# Designing a minibinder for ribonuclease P protein component 1

A loop methionine, next to a lysine and close to strands bearing threonines and leucines, marks this site on ribonuclease P protein component 1 from Candidatus Woesearchaeota archaeon. Every structure and binding outcome here comes from computation, not measurement.

Target sequence: MVKKIVFPHELIGEKIEIIRSKNNSNVGIKGKVIDETKMTLKIKWGEKVKTLLKNNITFKIVRNEQIIIGQEIMKRPEERIKGK

Starting binder, 69 residues: SREKYEKAKKLMQEAAKLDPKEDEKEFDRIMREIEDLILEINKETDDADIIQDLIEGYDKLAKKKRASG

Backbone model:
């Protein structure tokens, strides 16, 4: 089994929509995840790039409508892929 | 939280002096301390500019670690 899904094991390349954020100006932004660290997601939309603290956002993965609470993914991508 | 912000910035300056590969233990230790401070500051303030500044600095160091790897 190559897949272990509670939420996407890799977010780079996914389009997401910010549906809740501590900084309200981020709500509604739809962008492509271009980078991820333990604490942050970096998204690009149009010519803009923005770095977001995972702990401050809830977002939707556009491809499958899955809702992710950013606090729950405060791991490096490779650690998340290996297990929970 | 002004003290925590200043400490986080100072730690970022110290991490920037290190080689993430050759000084891996110390670099990683400082990065974990920065991470903890960012979370604490995030709980204590609603100032988006402070948080943005801290996470941009953190990201720059994390990228440096990946590039050195």
């Amino acid at each position: 089994m190559v897949k272990k899904i509670v939420f996407p094991h890799e977010l780079i390349g996914e389009k997401i929509e910010i549906i809740r954020s501590k900084n309200n100006s981020n709500v509604g932004i739809k962008g492509k995840v271009i980078d991820e660290t333990k604490m942050t997601l970096k998204i690009k939309w149009g010519e803009k790039v923005k770095t977001l603290l995972k702990n401050n956002i809830t977002f939707k993965i556009v491809r499958n409508e899955q809702i992710i609470i950013g606090q729950e993914i405060m791991k490096r991508p490779e650690e998340r892929i290996k297990g929970k | 939280s002004r003290e925590k912000y200043e400490k986080a910035k100072k730690l970022m300056q110290e991490a920037a002096k290190l080689d993430p590969k050759e000084d891996e233990k110390e670099f990683d230790r400082i990065m974990r301390e920065i991470e903890d401070l960012i979370l604490e500051i995030n709980k204590e303030t609603d100032d988006a500019d402070i948080i943005q500044d801290l996470i941009e600095g953190y990201d720059k160091l994390a990228k440096k670690k990946r590039a050195s790897g």

The binder's second and third helices face the target, placing I38, L39 and Y58 around its methionine, M39. Each step mutates the reference, meaning the best design so far, and is compared with it. Mutations always belong to the binder.

## Helix 2 and the target's loops

Problem: Does the I30V variant retain less affinity than the starting design?

Solution: No, its predicted affinity is about the same, and the start remains the reference. This helix 2 side chain loses a methyl group, but neither version keeps in contact with the target.

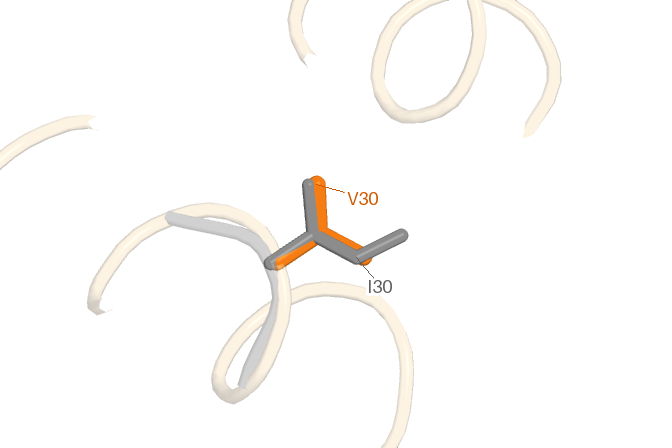
I30V, with no target residue near enough to draw; close-ups show old side chains in gray, new ones in orange and target residues in blue. Dashes in these pictures mark polar contacts in a single prediction; the description keeps to bonds found in a majority of the models.

Problem: I need a binder at least as good as the reference. Does K10R with I41V and A48L clear that bar?

Solution: Yes, it is predicted to roughly match the reference, which stays. On helix 3, A48 touches target N23, and the larger leucine also reaches target K22, with no evident benefit. Binder positions 10 and 41, on helices 1 and 2, make no lasting target contact.

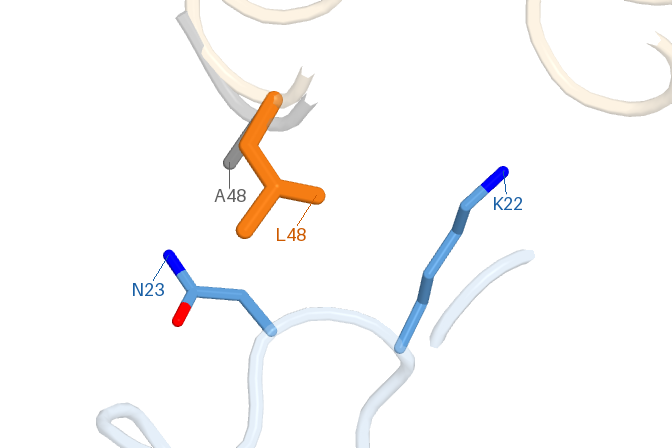
A48L beside target K22 and N23.

Problem: Do N42T, A48F and R66E together compromise binding?

Solution: Yes, predicted binding is badly compromised. On helix 2, N42 hydrogen bonds to target K22 and N56. Threonine keeps the backbone bond to K22 and contact with target L53, but loses the side-chain bonds. Binder T45 also loses its backbone bond to K22.

On helix 3, R66E turns a salt bridge with target D35 into a meeting of negative charges, while F48 touches target K22 as well as N23. The lost polar contacts are plausible causes, though no mutation is isolated.

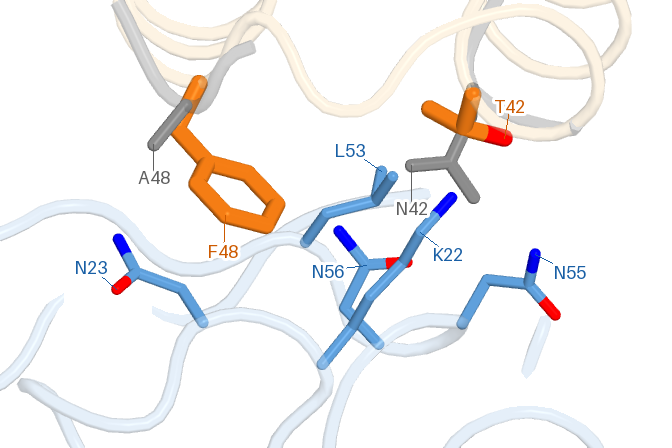
N42T and A48F among target K22, N23, L53, N55 and N56.

Problem: Does E35K leave the binder with less affinity than the reference?

Solution: Yes, it is predicted to retain far less. On helix 2, E35 lies against target K38 and M39 and forms a salt bridge with K38. The lysine variant cannot be placed reliably on the target. Since only one residue changes, the likely explanation is that attraction to K38 becomes repulsion.

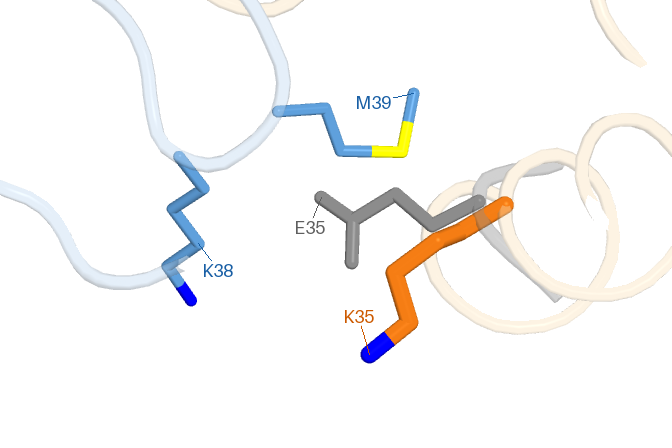
E35K next to target K38 and M39.

## Helix 3, the target's strands and outlying positions

Problem: Is the I55V variant at least as good as the reference?

Solution: Yes, its computed binding is about level, so the reference stands. On helix 3, I55 rests across target T51, L52 and L53. Valine meets target T40 and L53, suggesting that a smaller hydrophobic side chain also suits this surface.

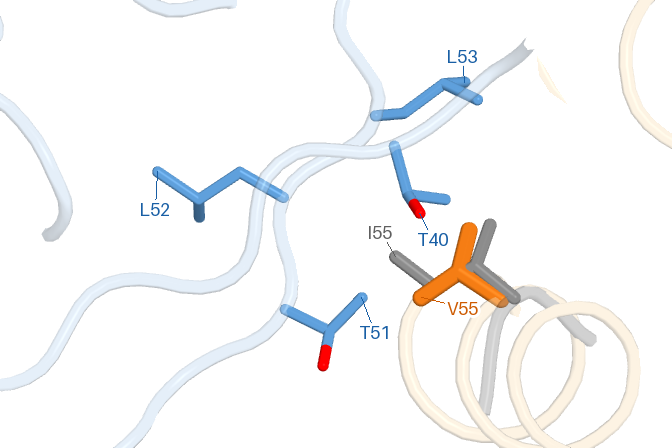
I55V facing target T40, T51, L52 and L53.

Problem: Does S68A compromise binding?

Solution: No, modelled binding is intact, and the reference is unchanged. The mutation removes a hydroxyl near the end of helix 3, where neither residue steadily engages the target.

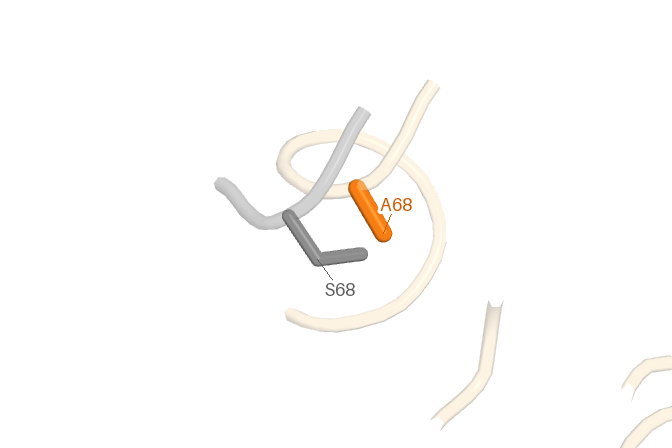
S68A, with no target residue close enough to show.

Problem: Does the variant with R2M, E3M and D19S retain less affinity than the reference?

Solution: No, it is predicted to hold more, and it becomes the reference. Two charged residues on helix 1 become methionines, and a loop aspartate becomes serine. None has a persistent target contact before or after, so the contacts do not explain the gain, and no single mutation can take the credit.

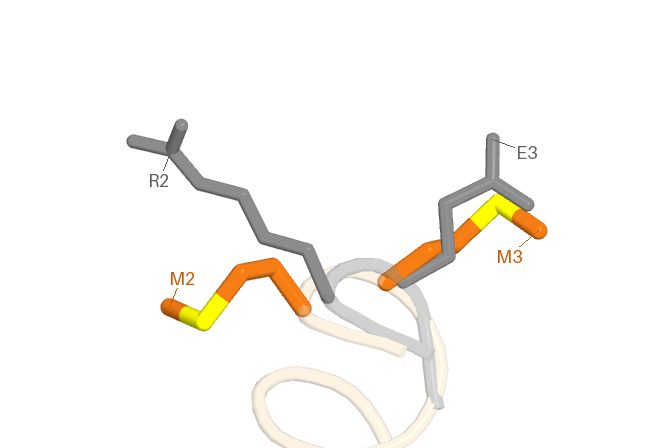
R2M and E3M, with no target residue within drawing distance.

Problem: Does the D59E variant measure up to the reference?

Solution: Yes, it surpasses it in predicted binding, and D59E is carried forward. On helix 3, D59 forms a salt bridge with target K42 and a hydrogen bond with target T40. Glutamate keeps the bridge, hydrogen bonds to target T51 instead, and settles against both K42 and T51.

Its extra methylene probably gives a better reach across the strands. The gain comes even though binder E56 loses its own bond to T51 and the negative charge of target D35 remains nearby.

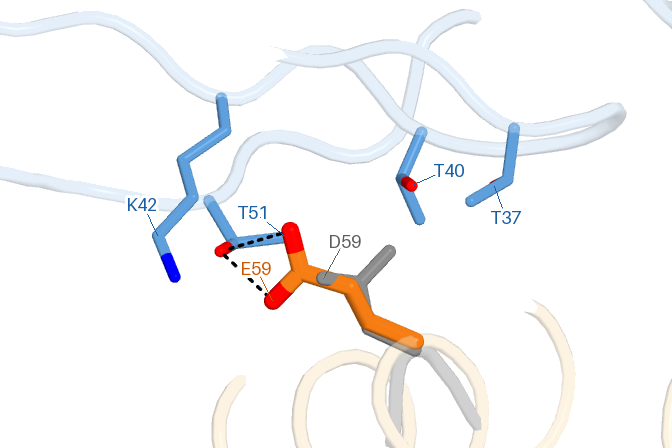
D59E among target T37, T40, K42 and T51.

## The target's charged side chains

Problem: Do L39V, D46Q and E59K compromise binding?

Solution: Yes, predicted binding falls steeply, and no dependable bound arrangement emerges. In the reference, L39 on helix 2 touches target M39 and N55, the loop residue D46 pairs with target K22, and E59 pairs with target K42. The mutations shorten the leucine and remove both acids, putting a positive charge where K42 would probably repel it. Any of these could contribute.

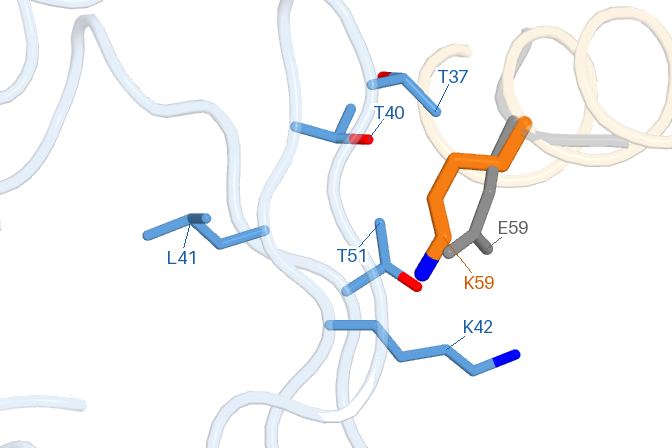
E59K, with the variant laid onto the reference pose, near target T37, T40, L41, K42 and T51.

Problem: Is affinity lower than the reference's with E35W, L39Y and R66H?

Solution: Yes, it is expected to be far lower, and the binder's placement is uncertain. The mutations remove E35's salt bridge to target K38 and replace the arginine that engages target D35 and the backbone of target E36. Two bulky rings may also crowd target M39. Losing the acid at binder position 35 echoes E35K, but its share here is unknown.

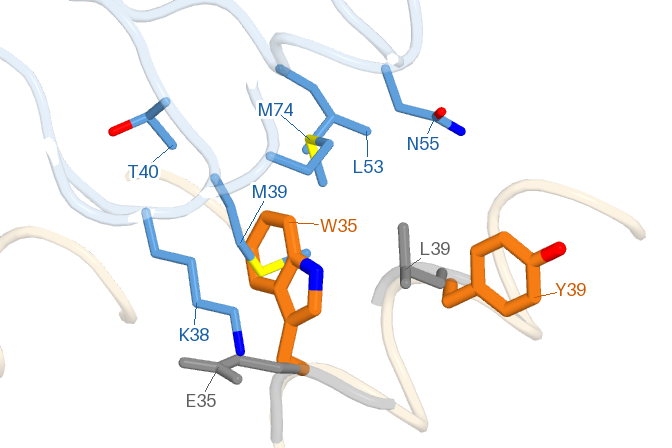
E35W and L39Y, overlaid on the reference pose, with target residues including K38, M39 and N55.

Problem: I need to at least match the reference. Does N42K with D46E and E56W manage that?

Solution: No, it falls far short in the prediction, which gives no trustworthy complex. Lysine replaces the amide that bonds to target K22 and N56, and might be repelled by K22. D46E keeps the charge that pairs with K22 but lengthens the side chain. E56W adds bulk on helix 3 where glutamate only grazes target T51. These effects cannot be separated.

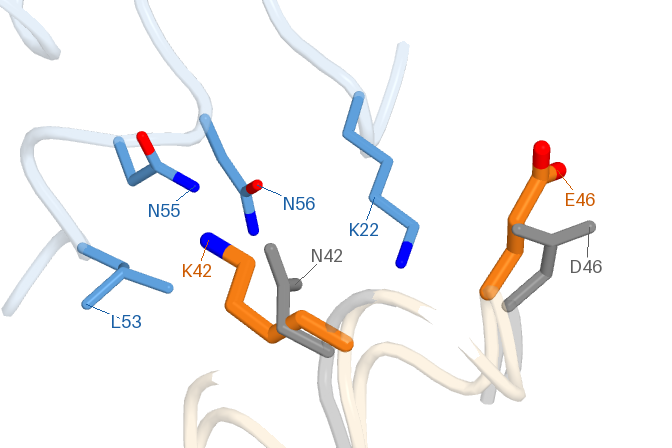
N42K and D46E, superimposed on the reference pose, beside target K22, L53, N55 and N56.

Problem: Is binding compromised by E35L, Q52N and E59T?

Solution: Yes, modelled binding suffers severely, with no reliable position for the binder. The acids that pair with target K38 and K42 both disappear. On helix 3, Q52 hydrogen bonds to the backbone of target T51, which the shorter asparagine may not reach. Loss of charge pairing is a reasonable but unproven explanation.

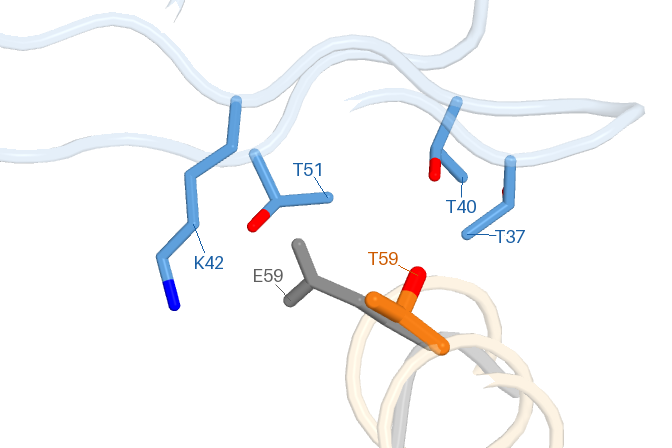
E59T, laid onto the reference pose, with target T37, T40, K42 and T51.

## Around target M39 and L53

Problem: Does the I55A variant retain less affinity than the reference?

Solution: No, it retains about the same predicted affinity, and the reference keeps I55. Alanine gives up target T51 and L52 but still touches L53. Binder I38 and I51 gain contact with L53, and binder Q52 meets target K50, while binder L39 loses target N55. The neighbours appear to compensate for the smaller side chain.

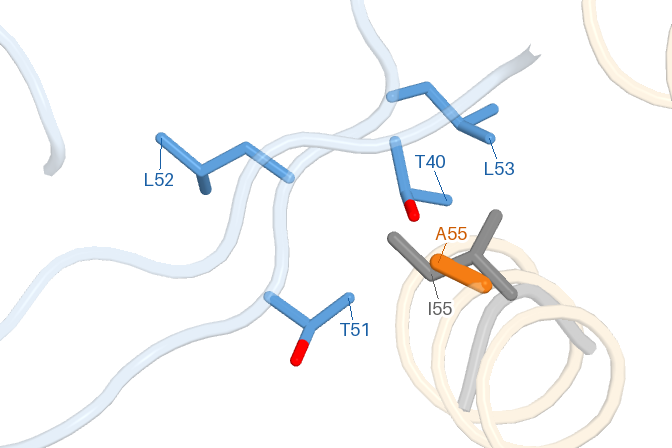
I55A opposite target T40, T51, L52 and L53.

Problem: Does the variant with L39M, Y58H and K63R reach the bar set by the reference?

Solution: No, its computed binding falls far below it. Where binder L39 sits against target M39 and N55, methionine only brushes these and target L53 and M74. On helix 3, H58 preserves tyrosine's contact with target M39, but R63 loses lysine's salt bridge to target D35 while staying near the positive target K42.

Binder I38 also shifts from target M39 to L53, binder E35 loses its packing against target K38, and binder Q52 loses its bond to target T51. Together, these seemingly mild mutations appear to loosen the fit.

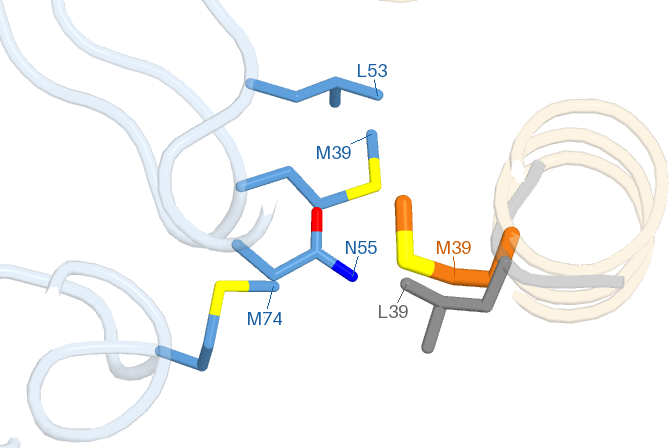
L39M near target M39, L53, N55 and M74.

Problem: Do N42S, I55F and K63Y compromise binding?

Solution: Yes, the predicted loss is large, and the bound geometry is unresolved. Serine may be too short to reproduce N42's bonds to target K22 and N56. Phenylalanine may crowd the target strand from T51 to L53, and tyrosine cannot replace K63's salt bridge to target D35. Which matters most is unclear.

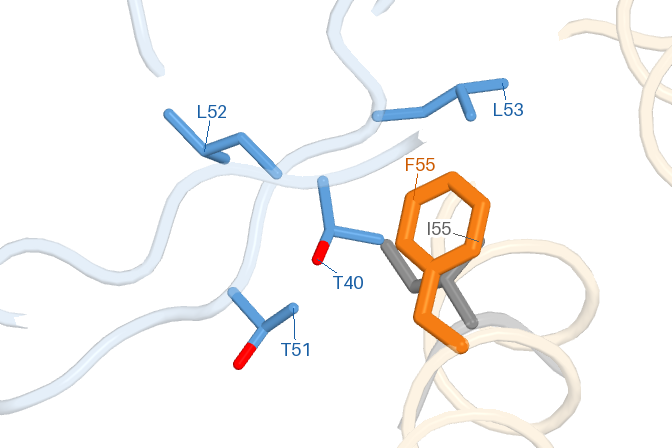
I55F with target T40, T51, L52 and L53.

Problem: Does the variant with I38L, I55V and E59R hold less affinity than the reference?

Solution: Yes, it is predicted to hold less. On helix 2, L38 keeps contact with target M39 and adds L53, while binder V55 keeps target T51 and L53 but loses L52. Binder R59 forms a salt bridge with target D35 as binder R66 loses its own, and it puts a positive charge beside glutamate's former partner, target K42. Since I55V alone is tolerated in the starting design, the charge reversal is a plausible cause, although I38L may contribute.

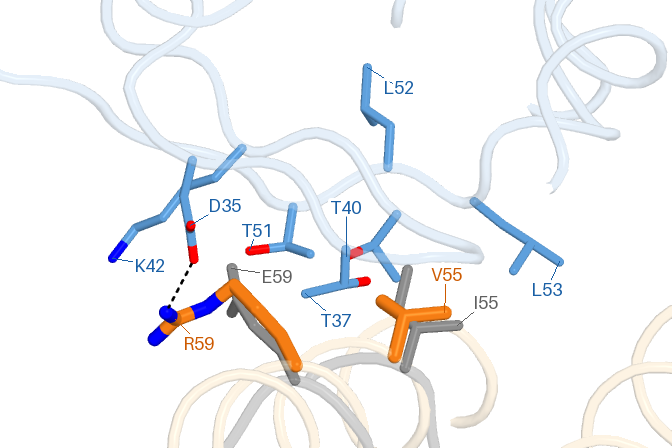
E59R and I55V with target residues including D35, K42, T51 and L53.

## The whole interface

The best design carries R2M, E3M, D19S and D59E. Its predicted binding is far better than the start's, and its interface is modelled with confidence.

Final sequence: SMMKYEKAKKLMQEAAKLSPKEDEKEFDRIMREIEDLILEINKETDDADIIQDLIEGYEKLAKKKRASG

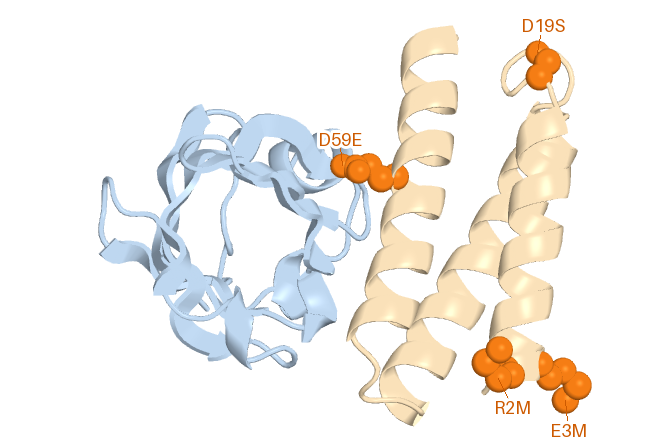
The final complex, with the target pale blue, the binder pale orange and side chains that differ from the start as orange spheres.

The predictions favor acids facing the target's lysines. Single mutations support glutamate over lysine at binder position 35, opposite target K38, and glutamate over aspartate at 59, opposite target K42. Evidence from combined mutations, which is less specific, favors keeping binder D46 beside target K22, the hydrogen-bonding amides of binder N42 and Q52, and positive K63 and R66 beside target D35.

Among these polar contacts, the favored design surrounds target M39 with hydrophobic I38, L39 and Y58, while binder position 55 accepts isoleucine, valine or alanine against target L53. The predictions argue against positive charges facing the target's lysines and, more tentatively, against replacing N42 or introducing large rings at binder positions 35, 39 and 55.